# Reshaping a minibinder for probable chorismate pyruvate-lyase

The target is a probable chorismate pyruvate-lyase, or possibly one domain of it.

Target sequence: MTRAVREAARRWQRAPGSLTQRLFAWGGEVRVQRLVQAVQPLLPGEAADLGVAPGTRCLVREVVLRVGDAPVVWARSVAPASSLQGPWKALAGLGQRPLAALLFVDPRVSRTPLAAHWHGRGSVWHHRADEAWRAAAGQPWPANVVAARSSVFTRGGVPLRVFEAFVPGISGPLMR

Starting binder: DEEFYDLVVKALSKIMKFAEGSKNYEILMKLLKKIYELGDDAEDEKELELAKKLMKILIKIADEELEKEEEN

In silico complex, binder last:
């Protein structure tokens, strides 16, 4: 990963709350491709972030966001499965809608500070990014490192973790 | 209700075209959040239909304000 690409990734990782909103607002050209919405095993670090026991049943939602026809974001959201009848019932009904848009509109939601992630080849996280990108774009994640960010949203005491990975070189729509 | 959330996403998309921190952005975003809470918490069809109507009005206002900015 070049220095310029790493510096751009750090800028995206640090932008407080506005990147997903700016991507969404860049135009009606943002499309959501749902890859997964099911109870599935958590990935490393997710249970700790949620404050739940390993093995807790969690709903997993994975999407790829597209600007025009270009896939640009792989997003993974996880919440305890029990929350689908409570504070996070909207997650179950999202269909193809962007979750992040609704999270920033809901005044009852609080959020932890953004955490930055750098997952290299050989990690479980990079492997899952490869799988997601193959499903959405026909090729593995287009870099040796997955540069990403996460935060935990809370509504009514119930956590929802959102993870967002950005392809290297995304800039124009998000920098407006 | 799927229509309500579709309207919320549409309203948000339009509001986000204003400069973050501008008067239009702040006013319209505050209204969006209030109407969202009304519709998300709706207990009957009458309350939900009111929230949808308000969201449609918000979208119309946002469109009109965006058109004014394009003319300047």
């Amino acid at each position: 990963m070049t220095r310029a690409v790493r510096e751009a990734a750090r800028r995206w990782q640090r932008a407080p709350g506005s990147l997903t909103q700016r991507l969404f607002a860049w135009g009606g050209e943002v499309r959501v491709q749902r890859l997964v919405q099911a109870v599935q095993p958590l990935l490393p670090g997710e249970a700790a972030d949620l404050g739940v026991a390993p093995g807790t049943r969690c709903l997993v939602r994975e999407v790829v966001l597209r600007v025009g026809d270009a896939p640009v974001v792989w997003a993974r959201s996880v919440a305890p499965a029990s929350s689908l009848q409570g504070p996070w019932k909207a997650l179950a009904g999202l269909g193809q809608r962007p979750l992040a848009a609704l999270l920033f509109v809901d005044p009852r939601v609080s959020r932890t500070p953004l955490a930055a992630h750098w997952h290299g080849r050989g990690s479980v996280w990079h492997h899952r990014a490869d799988e997601a990108w193959r499903a959405a774009a026909g090729q593995p994640w287009p870099a040796n490192v997955v540069a990403a960010r996460s935060s935990v949203f809370t509504r009514g005491g119930v956590p929802l973790r959102v993870f967002e990975a950005f392809v290297p070189g995304i800039s124009g729509p998000l920098m407006r | 209700d799927e229509e309500f959330y579709d309207l919320v996403v549409k309203a948000l998309s339009k509001i986000m075209k204003f400069a973050e921190g501008s008067k239009n952005y702040e006013i319209l975003m505050k209204l969006l959040k209030k109407i969202y809470e009304l519709g998300d918490d709706a207990e009957d069809e009458k309350e939900l239909e009111l929230a949808k109507k308000l969201m449609k009005i918000l979208i119309k206002i946002a469109d009109e304000e965006l058109e004014k900015e394009e003319e300047n």

All structures and binding effects here were computed rather than measured, so they may be mistaken.

## 1. V9Y and Y36K

The first candidate changed both of the starting binder's interface helices. V9, on helix 1, had rested against the target's F24 and P98, and Y36, on helix 2, against its V105 and D106.

V9Y and Y36K rendered the binder less potent in the prediction, so the starting design remained the baseline. No reliable bound arrangement emerged. Crowding at position 9 or loss of the ring at 36 could have been responsible.

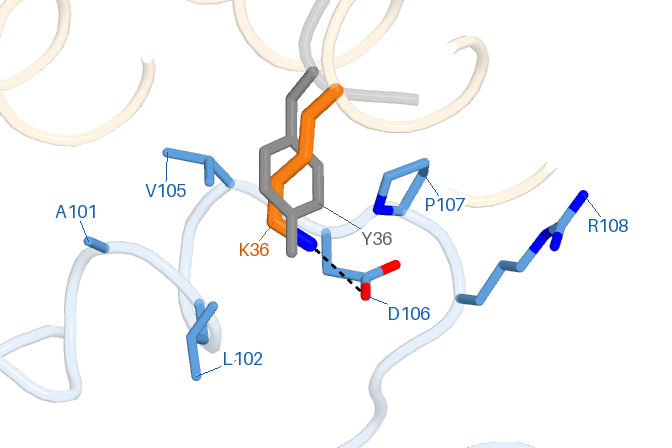
Y36K near the target's L102, V105 and D106, with the old side chain in gray, the new one in orange and target residues in blue. Here and below, any dashes link polar atoms that lie close in one sampled model; only those that persist from model to model count as bonds in the text.

## 2. K33R and E37P

Both changes fell on helix 2, where K33 had touched the target's V105 and E37 had lain against its P107 and R108.

With K33R and E37P, predicted affinity rose sharply, and this candidate became the baseline. R33 kept the V105 contact, P37 sat against P107, and the binder's D41 gained a salt bridge to the target's R155. Proline often disrupts helices, but its compact ring may have suited this spot. Neither change could be credited alone.

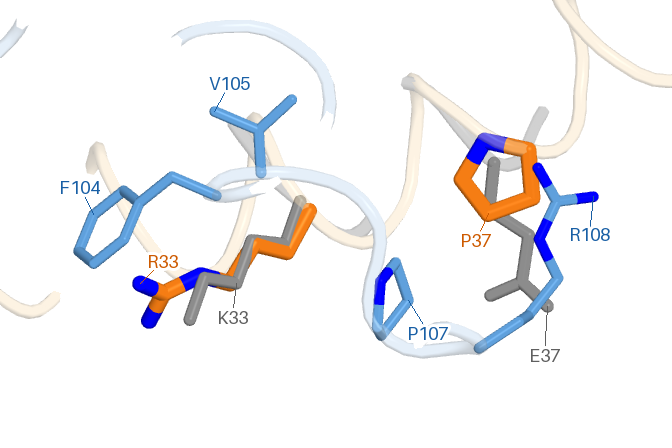
K33R and E37P beside the target's V105, P107 and R108.

## 3. D40E

This change lengthened an acidic side chain on helix 2 by one carbon. D40 had formed salt bridges with the target's R108 and R155, despite sitting near the like-charged D106.

As a result of D40E, predicted affinity decreased, and the baseline stood. E40 lost those bridges and only grazed the target's K89, A90 and R108. The charge was the same, so the shorter aspartate probably placed it better between the arginines.

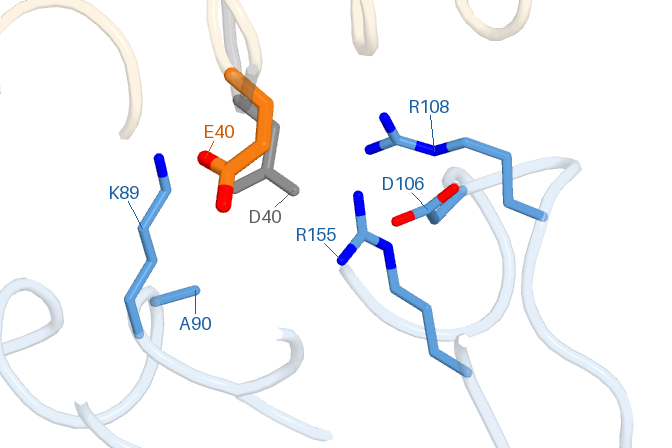
D40E among the target's K89, A90, R108 and R155.

## 4. L12Y and K17R

On helix 1, L12 had nestled against the target's A101 and V105, while K17 had made no lasting contact.

L12Y and K17R rendered the binder more potent in the model, and both were carried forward. Y12 kept leucine's contacts and added a hydrogen bond to the target's S18, while R17 reached F24. Tyrosine offers a nonpolar ring with a polar tip, and arginine can lie against an aromatic face, so either could have helped.

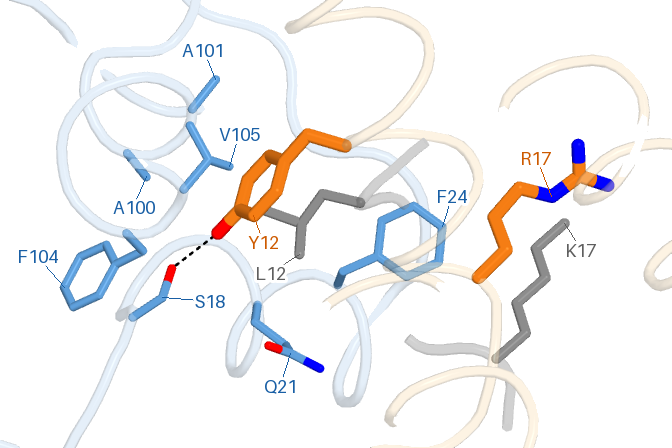
L12Y and K17R with the target's S18, F24, A101 and V105.

## 5. P37L

Next, leucine replaced the helix 2 proline that had been resting on the target's P107.

With P37L, predicted affinity fell, and proline stayed. L37 touched both P107 and R108, but the binder's Y5 and Y36 lost contact with the target's L102. The larger side chain may have shifted how the binder sat, with costs elsewhere in the interface.

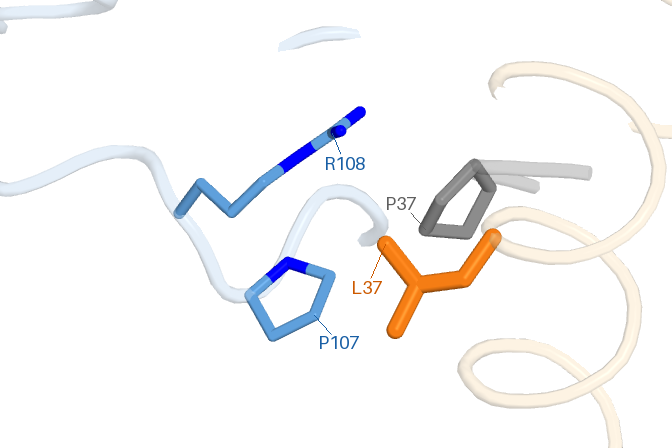
P37L next to the target's P107 and R108.

## 6. V8L

The binder's V8, on helix 1, had only brushed the target's A101 and V105. This candidate gave it the longer side chain of leucine.

As a result of V8L, computed affinity decreased, and the change was dropped. L8 made fuller contact with both residues, which would ordinarily look helpful. The contacts did not explain the loss.

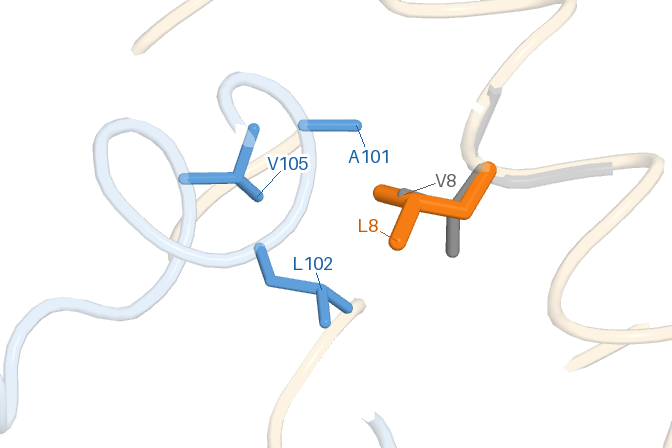
V8L facing the target's A101 and V105.

## 7. Y5M

Near the start of helix 1, Y5 had lain against the target's A90 and L102. Methionine replaced its rigid ring with a flexible chain.

Y5M rendered the binder more potent in the prediction and joined the baseline. M5 kept L102 and leaned on the target's R97 instead of A90. The binder's V8 settled onto V105, although Y36 lost L102. An unbranched nonpolar chain probably fitted the space between R97 and L102 better than a ring.

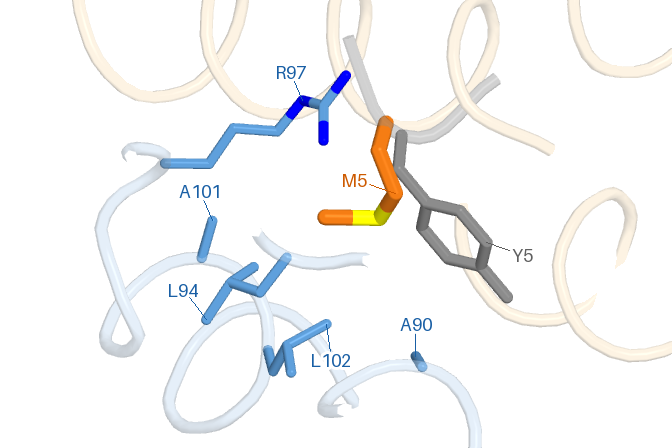
Y5M among the target's A90, R97 and L102.

## 8. M5L and P37D

This candidate changed the binder's M5, which had bridged the target's R97 and L102, and its P37, which in the current baseline touched P107 and R108.

With M5L and P37D, predicted affinity fell steeply, and neither was kept. L5 reached the target's L94 and R97 but lost L102. D37 stayed on P107 and formed a salt bridge with R108, while the binder's R33 lost P107. Poorer nonpolar packing at either site may have outweighed the new charge pair.

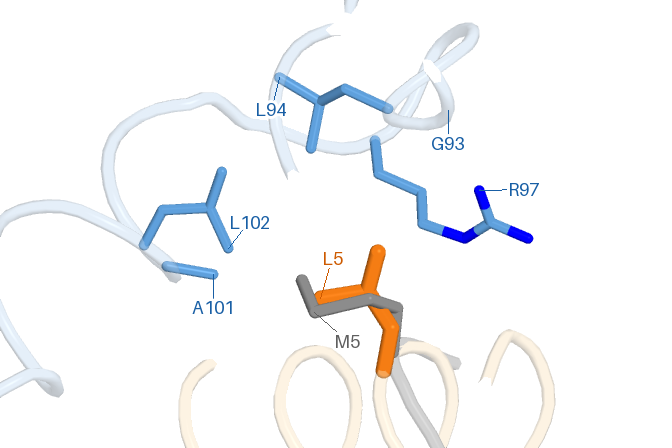
M5L near the target's L94, R97 and L102.

## 9. M16L and Y25Q

On helix 1, M16 had touched the target's T20, Q21 and F24. On helix 2, Y25 had lain against Q21 and hydrogen-bonded to it.

Under M16L and Y25Q, predicted affinity roughly held, leaving the baseline in place. L16 retained Q21 and F24, and Q25 preserved the hydrogen bond without the ring's packing. Each replacement apparently did enough of the old residue's job.

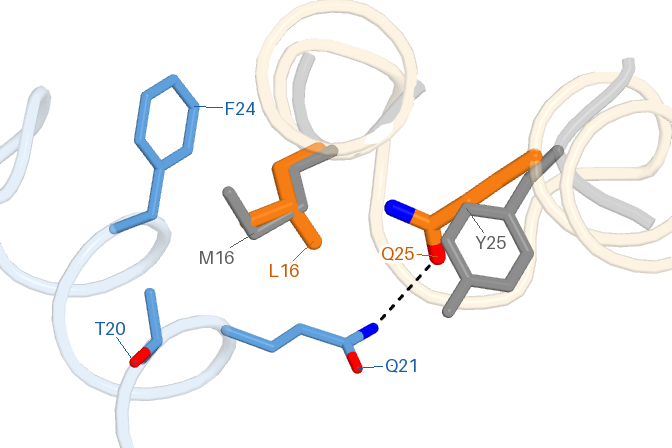
M16L and Y25Q beside the target's T20, Q21 and F24.

## 10. E2D and M16L

Here M16L was paired with a shorter acid at the start of helix 1. The binder's E2 had formed a salt bridge with the target's R97, and M16 had spanned T20, Q21 and F24.

E2D and M16L rendered the binder neither more nor less potent in the model, and were not adopted. D2 kept the salt bridge and added a backbone hydrogen bond with R97, while L16 touched only Q21. A helix end may have had enough freedom to accommodate either acid.

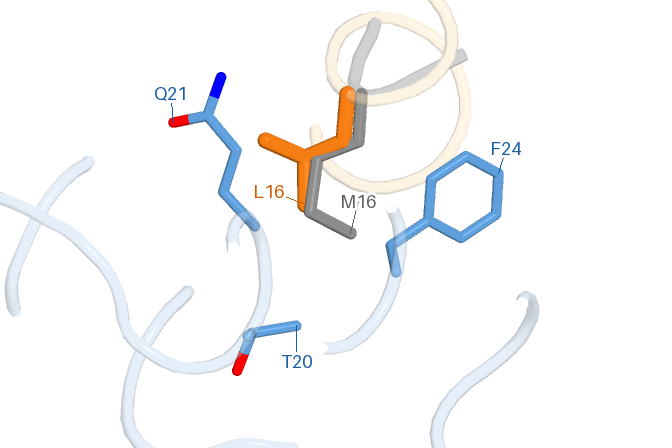
M16L with the target's T20, Q21 and F24.

## 11. D6E and Y36I

The binder's D6, on helix 1, had also formed a salt bridge with the target's R97. Y36, on helix 2, had covered the target's V105 and D106.

With D6E and Y36I, predicted affinity dropped a long way, and both were discarded. The binder had no dependable placement on the target. This echoed the earlier candidate that replaced Y36, suggesting that the tyrosine mattered, though each carried a second change that could have been responsible.

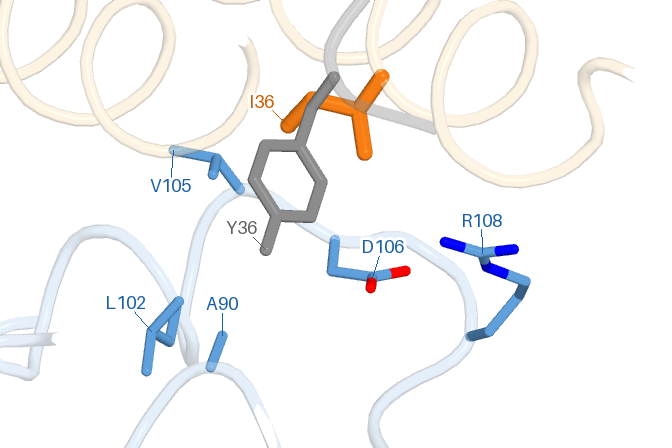
Y36I near the target's L102, V105 and D106.

## 12. M16L

This time M16L came alone, replacing the binder methionine that had rested on the target's T20, Q21 and F24.

After M16L, computed affinity held about level, and methionine stayed. L16 touched only Q21, and the binder's M29 lost contact with the target's V105. Those contacts apparently contributed little, which also fitted both earlier candidates containing L16.

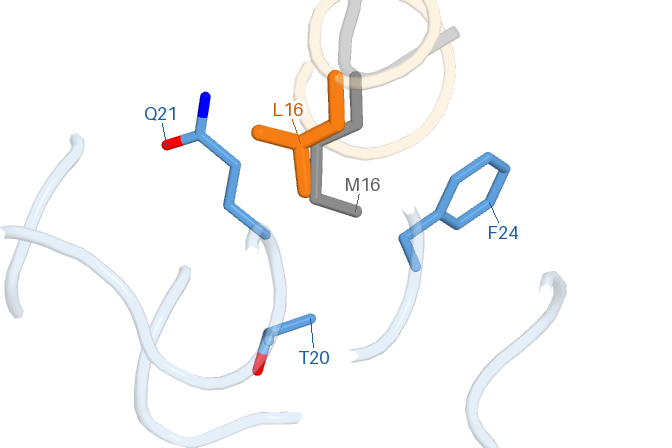
M16L on its own, facing the target's T20, Q21 and F24.

## 13. M5Y and L48M

This candidate restored tyrosine in place of M5, which had touched the target's R97 and L102. It also changed L48, on helix 3, which had no persistent contact with the target.

M5Y and L48M rendered the binder less potent by prediction, so the baseline remained. Y5 touched the target's A90 instead of R97 and L102, and M48 stayed out of the interface. Given the earlier gain from Y5M alone, the returning ring was the likelier cause.

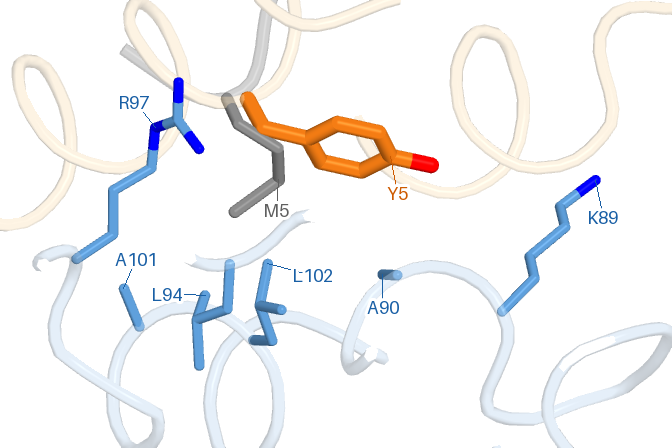
M5Y among the target's A90, R97 and L102.

## 14. R33Y

In the baseline, R33 on helix 2 had lain along the target's V105 and P107 and donated a hydrogen bond to the backbone of F104.

With R33Y, modelled affinity fell, and arginine was retained. Y33 kept V105 and P107 but lost the hydrogen bond. A long, flexible, positively charged side chain may have suited this stretch of exposed backbone better than a stiff, neutral ring.

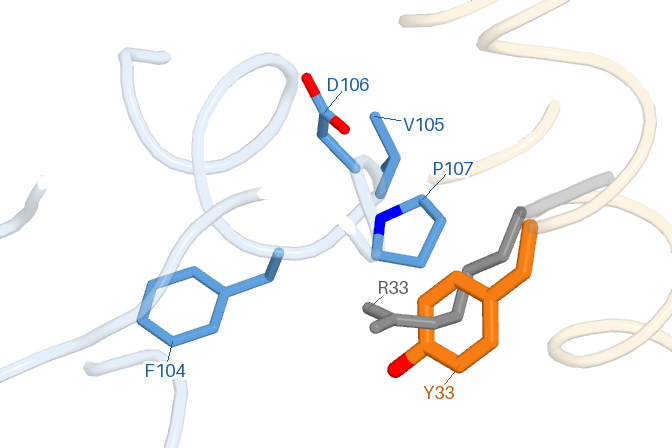
R33Y beside the target's F104, V105 and P107.

## 15. R33K and P37V

Both changes were on helix 2. R33 had hydrogen-bonded to the target's F104 backbone and touched V105 and P107, while P37 had met P107 and R108.

Following R33K and P37V, predicted affinity essentially held, and the baseline was unchanged. Both new residues kept the packing contacts, but K33 lacked the hydrogen bond, so that bond seemed dispensable. Since lysine was the original residue, the large gain in the second candidate may have owed more to replacing E37 with something small and nonpolar.

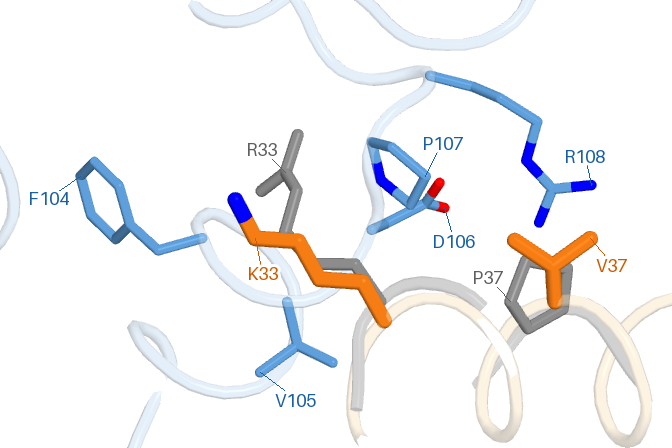
R33K and P37V with the target's F104, V105, P107 and R108.

## 16. Y12M

The binder's Y12, on helix 1, had hydrogen-bonded to the target's S18 while resting against A100 and V105.

Y12M rendered the binder less potent in the model and was set aside. M12 touched the target's A100, A101 and V105 but made no bond to S18. Nonpolar contact alone apparently could not replace the ring and its hydroxyl, suggesting that L12Y had contributed to the earlier gain.

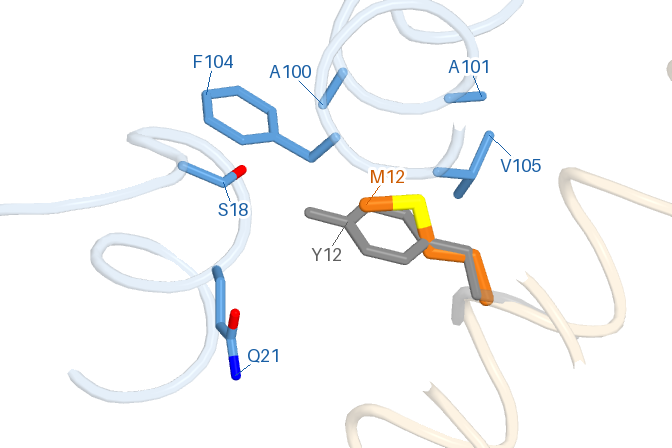
Y12M near the target's S18, A100, A101 and V105.

## 17. M5I and Y25I

Isoleucine replaced two binder residues: M5, which had touched the target's R97 and L102, and Y25, which had both leaned on and hydrogen-bonded to its Q21.

With M5I and Y25I, predicted affinity fell, and neither was carried forward. I5 made no lasting contact, and I25 only skimmed Q21. Isoleucine branches close to the backbone and has no polar tip, so it may have lacked the reach needed at 5, the hydrogen bonding at 25, or both.

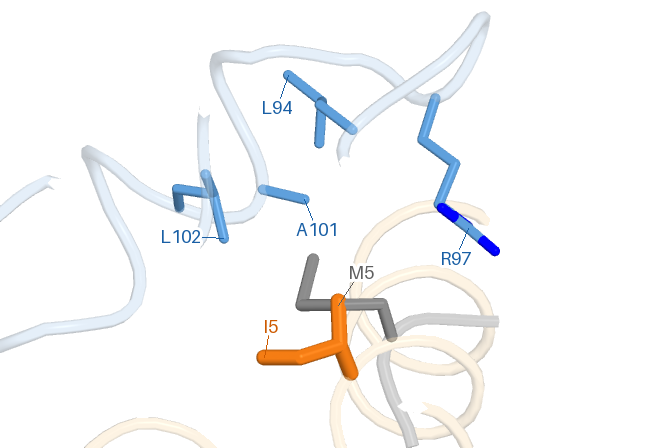
M5I with the target's R97 and L102.

## 18. Y12K and R17H

On helix 1, Y12 had bonded to the target's S18 and touched A100 and V105, while R17 had lain on F24.

As a result of Y12K and R17H, predicted affinity decreased, and the baseline stood. H17 kept F24. K12 hydrogen-bonded to the target's Q21 but gave up S18, A100 and V105. Losing tyrosine was the likelier cause, in line with Y12M, though R17H was never tried alone.

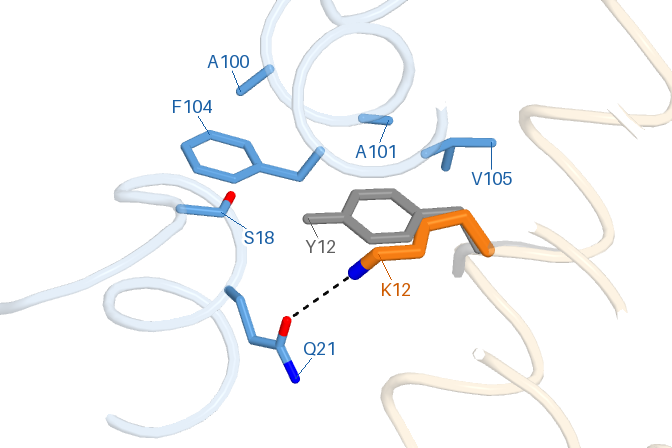
Y12K among the target's S18, Q21, A100 and V105.

## What the predictions favor for this target

The best design was the seventh candidate, carrying Y5M, L12Y, K17R, K33R and E37P. It was predicted to bind far better than the starting design, with a confidently modelled interface.

Final binder: DEEFMDLVVKAYSKIMRFAEGSKNYEILMKLLRKIYPLGDDAEDEKELELAKKLMKILIKIADEELEKEEEN

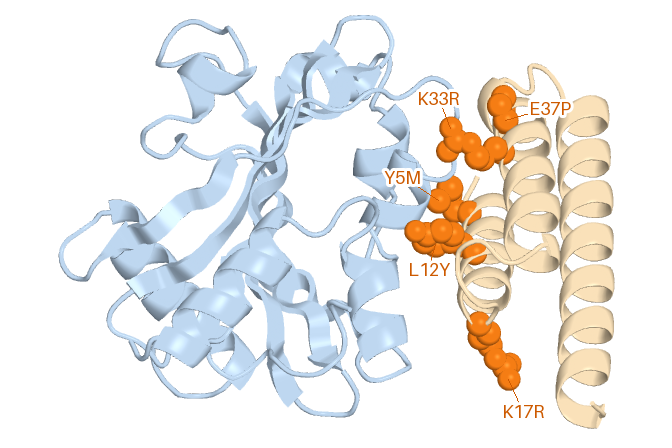
The final complex, with the target in pale blue, the binder in pale orange and side chains that differ from the start as orange spheres.

The predictions favored a largely nonpolar center around the target's V105, covered by the binder's V8, Y12, M29, L32, R33 and Y36. On helix 1, they preferred flexible methionine at 5, reaching the target's R97 and L102, and tyrosine at 12, combining packing with a hydrogen bond to S18. On helix 2, they favored a long basic residue at 33 and a compact nonpolar one at 37, against the target's P107. Y36 appeared worth keeping, although it was never changed alone.

Acids on the binder flanked this center, with E2 and D6 meeting the target's R97, and D40 and D41 meeting its R108 and R155. Position 40 specifically favored the short aspartate. There was more latitude at 16, which accepted leucine, and in paired changes at 2, which accepted aspartate, and 25, where glutamine kept the hydrogen bond to the target's Q21.

The predictions argued against leucine at 8 or 37, glutamate at 40, methionine at 12, and tyrosine at 5 or 33. Less certainly, they disfavored branched residues at 5, lysine at 12 and acids at 37. Extra contact was an unreliable guide, since the leucines at 8 and 37 each touched more of the target while lowering predicted affinity.